Mutations in a minibinder against a Cys-tRNA deacylase

The target was the Cys-tRNA(Pro)/Cys-tRNA(Cys) deacylase from Chloroflexota.

Target sequence: MPTANNVTRLLDSRKVKYTVHDLPAEKLGALEAAQRLNAPPEQVFKTIVTKREKGKPVLVLVPASREVDLKLLAAFLGEKKMHLPAEREAEQMTGLQAGGISPLALINKGFQVAIDSSAEEFEEIYISGGQRGLNIQLGVNDLAKLVNAKIGKVSRRKEGDVG

Starting binder: QRLSPAEIEALRIELLQLQMQLPSAQAAMAATDAELKRLMREGASKAERYAQDDIDQAARRRYYRKKIRMKQIQRLLEENQ

Backbone model:
Amino acid sequence: MPTANNVTRLLDSRKVKYTVHDLPAEKLGALEAAQRLNAPPEQVFKTIVTKREKGKPVLVLVPASREVDLKLLAAFLGEKKMHLPAEREAEQMTGLQAGGISPLALINKGFQVAIDSSAEEFEEIYISGGQRGLNIQLGVNDLAKLVNAKIGKVSRRKEGDVG
Amino acid sequence: QRLSPAEIEALRIELLQLQMQLPSAQAAMAATDAELKRLMREGASKAERYAQDDIDQAARRRYYRKKIRMKQIQRLLEENQ
Repeated sequence: MPTANNVTRLLDSRKVKYTVHDLPAEKLGALEAAQRLNAPPEQVFKTIVTKREKGKPVLVLVPASREVDLKLLAAFLGEKKMHLPAEREAEQMTGLQAGGISPLALINKGFQVAIDSSAEEFEEIYISGGQRGLNIQLGVNDLAKLVNAKIGKVSRRKEGDVG
Repeated sequence: QRLSPAEIEALRIELLQLQMQLPSAQAAMAATDAELKRLMREGASKAERYAQDDIDQAARRRYYRKKIRMKQIQRLLEENQ
């Protein structure tokens, strides 16, 4: 039976189509998650917590194959500068474990959401379901509406990701 | 959704055009990806890599927009058999 939690209950209540994928309940990087899902790394999105100088923090969804570009993000949001918190600070800010951070679990929790424009390459993408081992496949447009996301170019290819 | 015979014919024509365009869009995407990988492997400057990343993303967007539209047309045609 697929894993159920507050995120899946939210999706059910909003009548959003989605598919649950259960992975080991441990800290997996997005690239390893993509391998286990048998999905392109470009279609598996990680959620990165970022901070403004002042104001709401921002959850940034970028594919496993890319990384957040803080200068692009700042320009996209009209901010002078954006910051990456340490992993433990990100866990403290969200109340979620690294590897389980999800915008679907943080609706109305004081976070703005940005989705990298590469998501428009797909009808559906994979994201965390708010806990380690729970991955949700859902429509990009449905996700953006649910979390009130803005979509724009906020990522670059990882420097060490070429083989 | 019910479509007129004229709308169905237009969709079939569009699908054929997309099928004809897809191989060149795929090849363009493959070429931009290979160039970005080459620049990264050779230690090109950030400015060069970022410019090529923009080109690669544009090529990827053109390819995937065609793929998505083709799937949409196929669904519409199946629904109107």

All structures and binding outcomes described here were computed, and none was measured.

1. The Q57W/R60K mutant was predicted to perform worse against the target than the starting design. In the binder's second helix, Gln57 had hydrogen-bonded to target Lys153, and Arg60 had formed a salt bridge with target Glu121. The mutant could not be placed reliably, so its contacts were unknown, and neither mutation could be singled out.

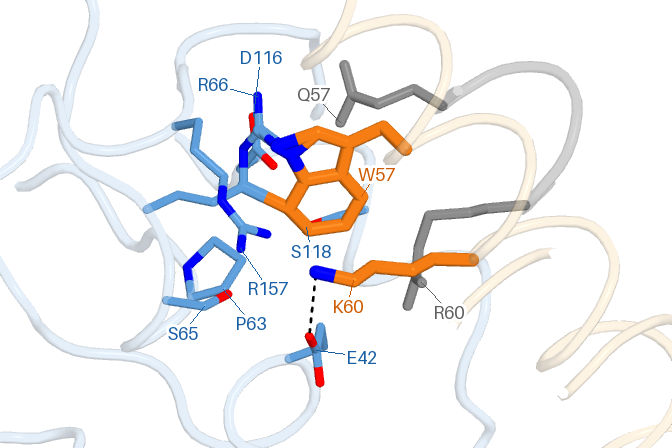
Q57W/R60K near target Glu42, Arg66 and Asp116, with old side chains gray, new ones orange and target residues blue. Only one of the repeated predictions is pictured each time, with dashes for its possible hydrogen bonds; the text counts only contacts that most of the models share.

2. In the modelled complex, I68R bound more favorably than the starting design. Binder Ile68, in the second helix, had rested against target Phe122 and Glu123. Arginine kept contact with Glu123 and hydrogen-bonded to the target backbone at Glu121, although binder Gln57 no longer touched target Arg66. A long, positive side chain probably suited this acidic patch. The mutant became the working design.

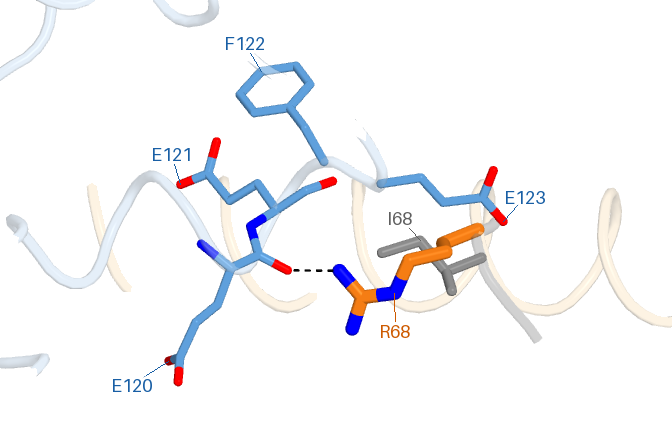
I68R with target Glu120, Glu121, Phe122 and Glu123.

3. Following R49K/D53R, the target was expected to be bound far worse than by the working design. In the second helix, binder Arg49 had paired with target Glu159, and binder Asp53 with target Arg66 and Lys153. No dependable arrangement emerged. Charge reversal beside basic residues was a plausible cause, but it was not tested alone.

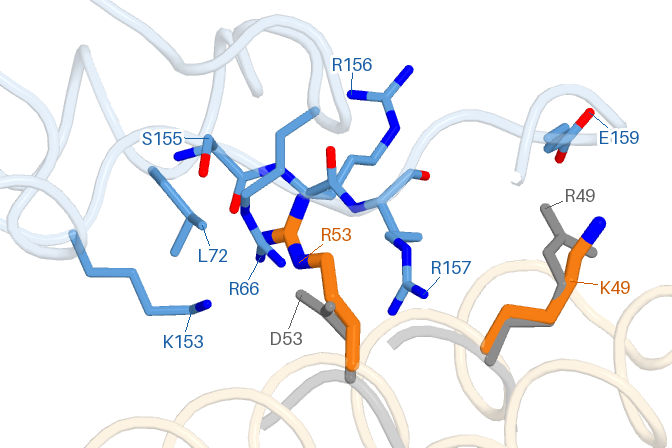
R49K/D53R overlaid on the earlier design's pose, near target Arg66, Lys153 and Glu159.

4. The K37W mutant performed far worse than the working design in the predictions. Binder Lys37, in the first helix, had touched target Val162 while lying near the like charge of target Arg157. The mutant's position was uncertain, and these modest contacts did not explain so large a loss.

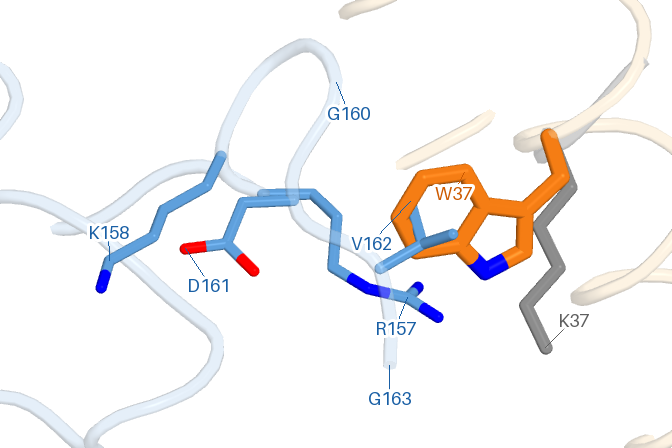
K37W overlaid on the earlier design's pose, near target Arg157 and Val162.

5. In simulations, D53Y/R75L bound far less favorably than the working design. The mutations removed the charges that had linked binder Asp53 to target Arg66 and Lys153, and binder Arg75, late in the second helix, to target Glu123. Losing these salt bridges probably mattered, although no reliable complex was available to confirm it.

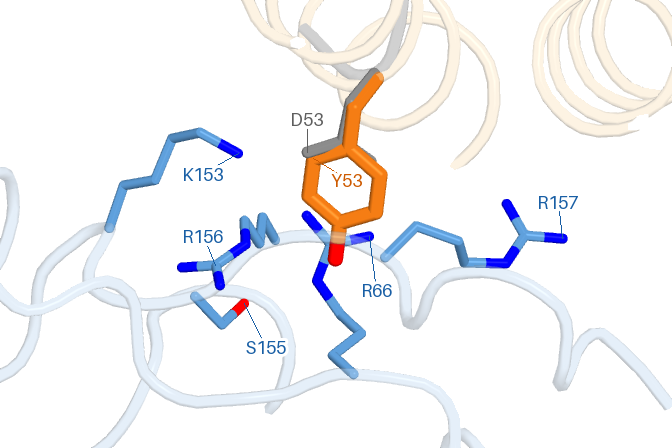
D53Y overlaid on the earlier design's pose, near target Arg66, Lys153 and Arg156.

6. After R68H/R75K, predicted binding was worse than that of the working design. Binder Arg68 had hydrogen-bonded to the backbone of target Glu121, and binder Arg75 had paired with target Glu123. The new contacts could not be established, but the shorter replacements may have reached the acidic patch less well.

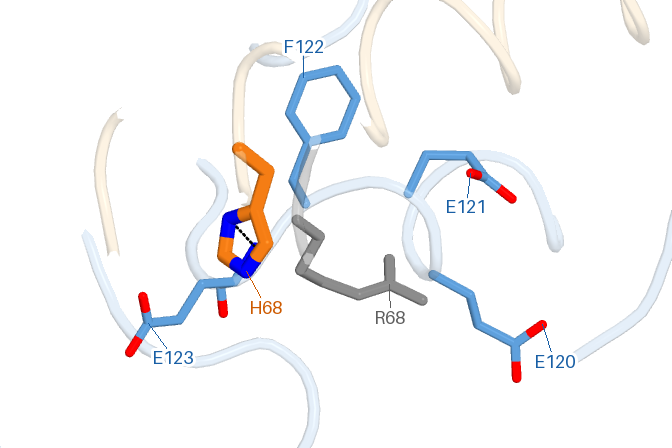
R68H with target Glu121, Phe122 and Glu123.

7. Against the target, D53W was predicted to perform far worse than the working design. The mutant had no well-defined placement, but it isolated binder position 53. A bulky, neutral ring could not replace the aspartate's salt bridges to target Arg66 and Lys153, and may also have crowded the site.

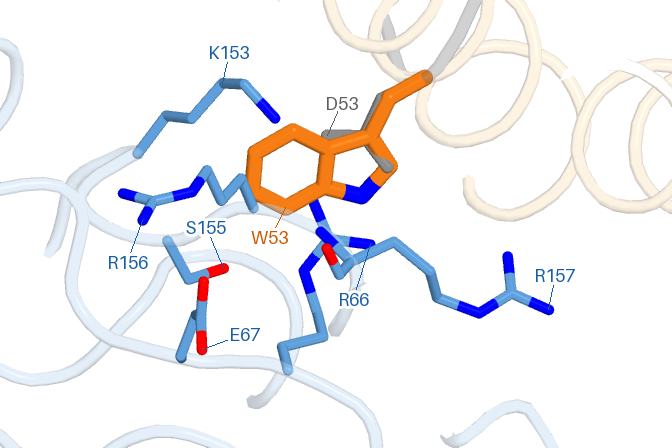
D53W overlaid on the earlier design's pose, near target Arg66, Lys153 and Arg156.

8. In the modelled complex, K37R/M40K bound less favorably than the working design. In the binder's first helix, Lys37 and Met40 had both touched target Val162, and the methionine had also met target Glu159. The mutant's geometry remained unresolved, leaving the cause unclear.

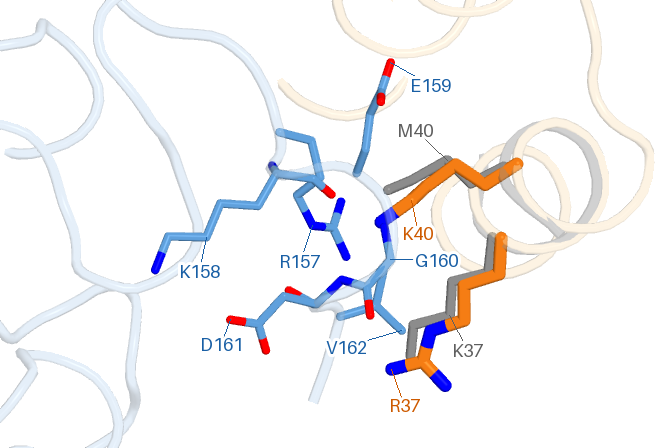
K37R/M40K overlaid on the earlier design's pose, near target Arg157, Glu159 and Val162.

9. Following Y50E/Y64H, the target was expected to be bound far worse than by the working design. Along the second helix, binder Tyr50 had lain against target Arg156, and binder Tyr64 against target Glu121. Lost ring packing was a possible reason, but the mutant was not placed with confidence and the two effects could not be separated.

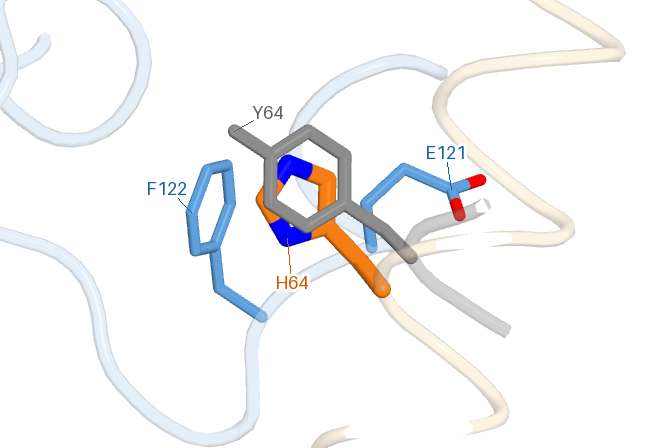
Y64H with target Glu121 and Phe122.

10. The M40K/Q57Y mutant was predicted to perform far better than the working design. Binder Gln57 had only hydrogen-bonded to target Lys153. Tyrosine packed against target Arg66, Asp116, Ser118 and Lys153, and hydrogen-bonded to Asp116, Ser117 and the backbone of Ser117 and Ser118. Binder Lys40 gave up methionine's contact with target Val162 but bonded to the backbone of target Glu159. Binder Asp53 also gained contacts with target Arg156 and Arg157. Both mutations were carried forward, their separate contributions undetermined by this comparison.

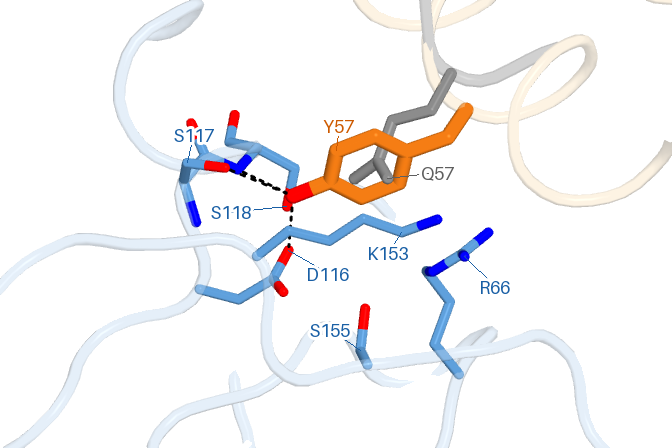
Q57Y with target Arg66, Asp116, Ser117, Ser118 and Lys153.

11. In simulations, the reversion Y57Q bound far less favorably than the working design. Without the tyrosine's packing and hydrogen bonds around target Asp116 to Ser118, no reliable complex was obtained. Because binder Lys40 was still present, the preceding gain evidently depended on Tyr57.

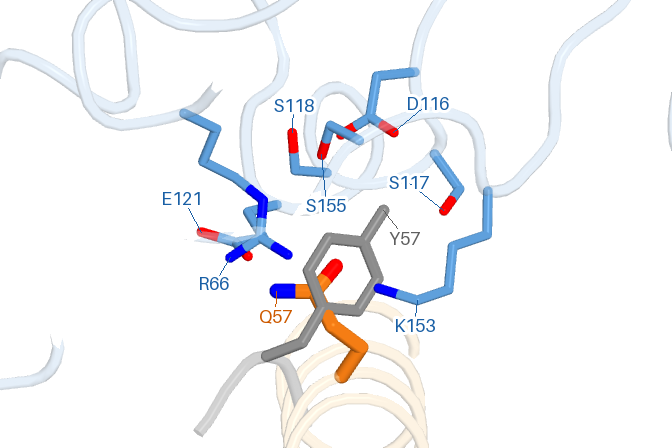
Y57Q with target Arg66, Asp116, Ser117 and Lys153.

12. After D56W, computed binding was far worse than that of the working design. Binder Asp56, in the second helix, had formed salt bridges with target Arg66 and Arg157, whereas tryptophan only grazed them. Contacts also shifted elsewhere, but the likeliest cause was the loss of negative charge between these arginines.

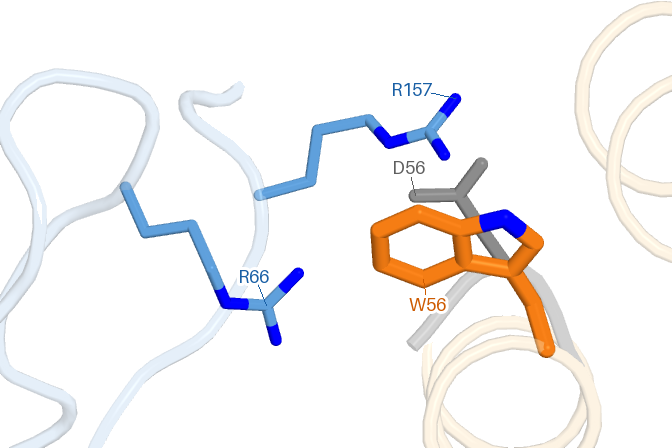
D56W with target Arg66 and Arg157.

13. The R65Q mutant performed far worse than the working design in the predictions. Binder Arg65, in the second helix, had both packed against and formed a salt bridge with target Glu121. Glutamine kept only the packing, suggesting that charge mattered here. Binder Arg61 also lost its hydrogen bonds to target Ser117, and binder Asp56 its bridge to target Arg66.

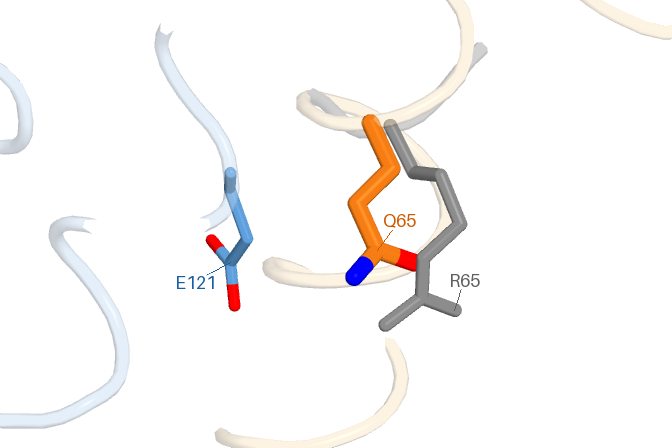
R65Q with target Glu121.

14. When modelled with the target, L36Q/D54M bound far less favorably than the working design. Binder Leu36, in the first helix, had leaned on target Arg157, while binder Asp54, in the second, had paired with target Lys153 and Arg156. The mutant's placement was unreliable, and either altered packing or the missing charge could have been responsible.

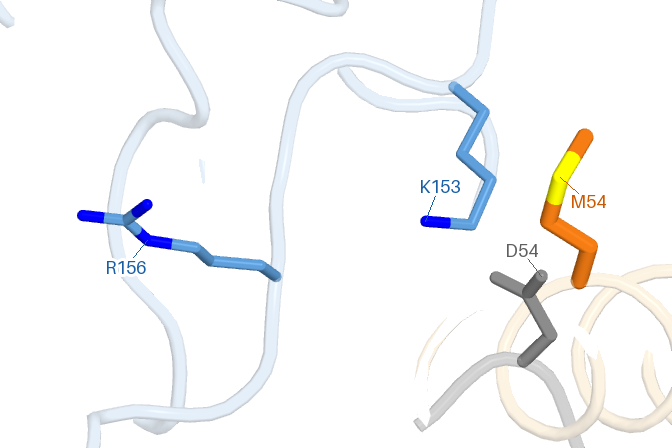
D54M with target Lys153 and Arg156.

15. Following Y50A/Y64H, the target was expected to be bound far worse than by the working design. Binder Tyr50 had contacted target Arg156. Binder Tyr64 by now sat against target Pro40, Glu42 and Phe122, with a hydrogen bond to Glu42. The smaller replacements probably covered these surfaces less well, although their contacts could not be determined.

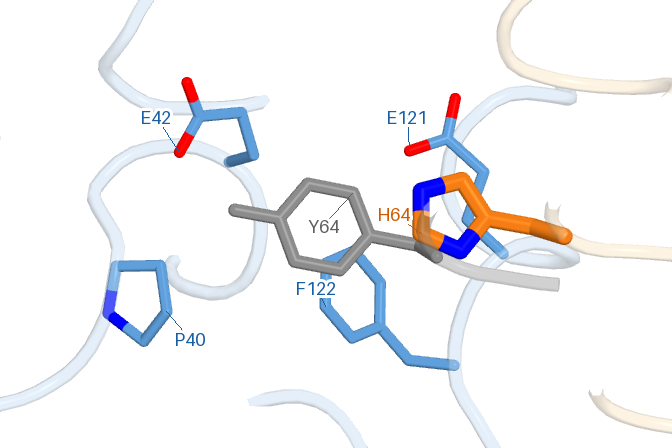
Y64H with target Pro40, Glu42 and Phe122.

16. Against the target, Y57R was predicted to perform far worse than the working design. Arginine formed a salt bridge with target Asp116 and hydrogen bonds with target Ser155, but lacked tyrosine's bonds to target Ser117 and Ser118 and brought positive charge beside target Arg66. Binder Asp53 lost its bridge to target Lys153, and binder Arg61 its bonds to target Ser117. These costs apparently outweighed the new contacts.

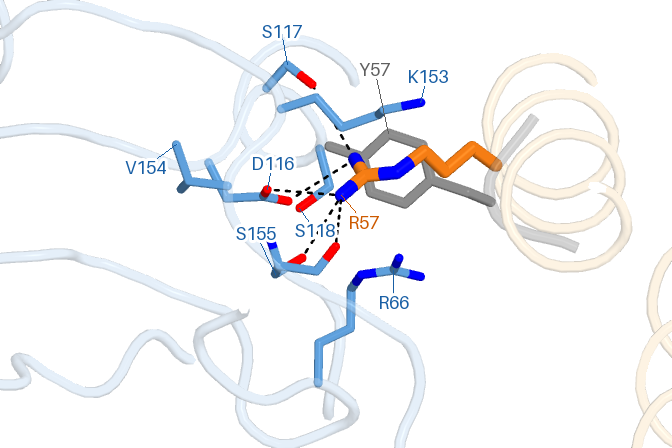
Y57R with target Arg66, Asp116, Lys153 and Ser155.

17. In simulations, D53N bound far less favorably than the working design. Binder Asp53 had formed salt bridges with target Arg66, Lys153 and Arg156. Asparagine lost them, although it hydrogen-bonded to target Arg66 and still to the backbone of target Arg157. Neighboring binder Asp54 also lost its bridge to target Arg156. Since the size barely changed, the result pointed to a need for negative charge.

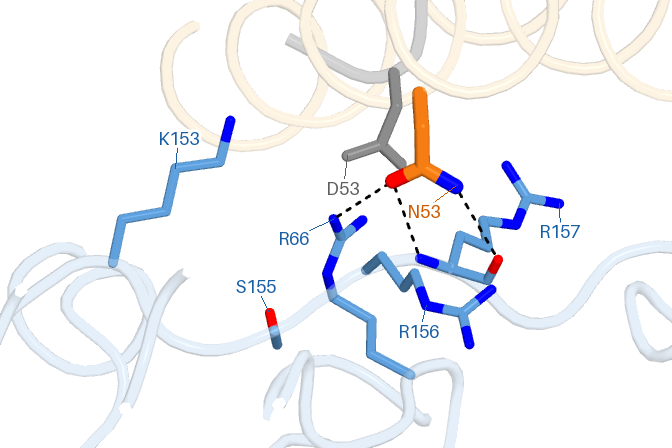
D53N with target Arg66, Lys153, Arg156 and Arg157.

18. After Y50H, the target was predicted to be bound about as well as by the working design. Like binder Tyr50, histidine lay against target Arg156, and it added a backbone hydrogen bond to that residue. Either ring seemed adequate, and the mutation was not adopted.

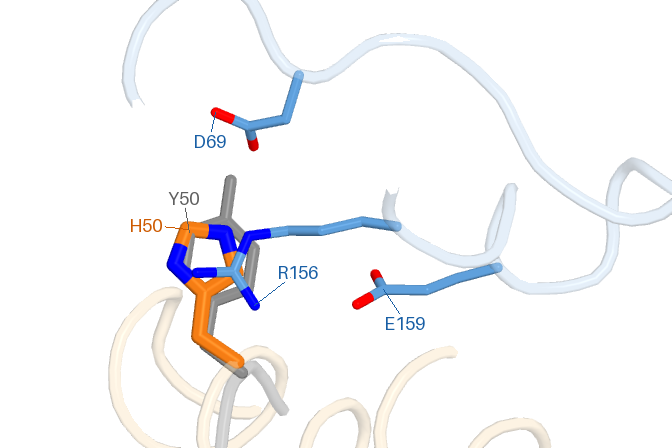
Y50H with target Asp69, Arg156 and Glu159.

The best design overall was mutant 10, which carried M40K/Q57Y/I68R. It had a confidently modelled interface and was predicted to bind far better than the starting design.

Final binder: QRLSPAEIEALRIELLQLQMQLPSAQAAMAATDAELKRLKREGASKAERYAQDDIDYAARRRYYRKKRRMKQIQRLLEENQ

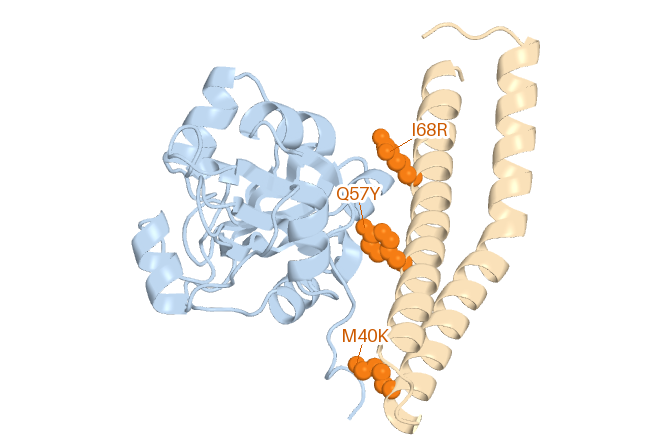
The final complex, with the target pale blue, the binder pale orange and side chains that differ from the start as orange spheres.

The predictions favored a binder whose second helix matched two oppositely charged regions of the target. Aspartates at binder positions 53, 54 and 56 faced the basic cluster of target Arg66, Lys153, Arg156 and Arg157. Arginines at binder positions 61, 65, 68 and 75 faced target Glu120, Glu121 and Glu123. Single mutations supported these preferences at 53, 56, 65 and 68; the others rested on contacts or paired mutations. Between the regions, binder position 57 favored tyrosine, probably because it combined ring packing with hydrogen bonds to target Asp116 through Ser118.

At the margins, binder position 50 accepted tyrosine or histidine, and binder Tyr64 covered target Pro40 and Phe122, although it was never changed alone. Binder Asp33, Leu36, Lys40 and Arg49 engaged the target loop bearing Arg157 and Glu159. The predictions disfavored neutralizing or reversing the matched charges, placing glutamine or arginine at binder position 57, and introducing tryptophan at binder positions 37, 53 or 56.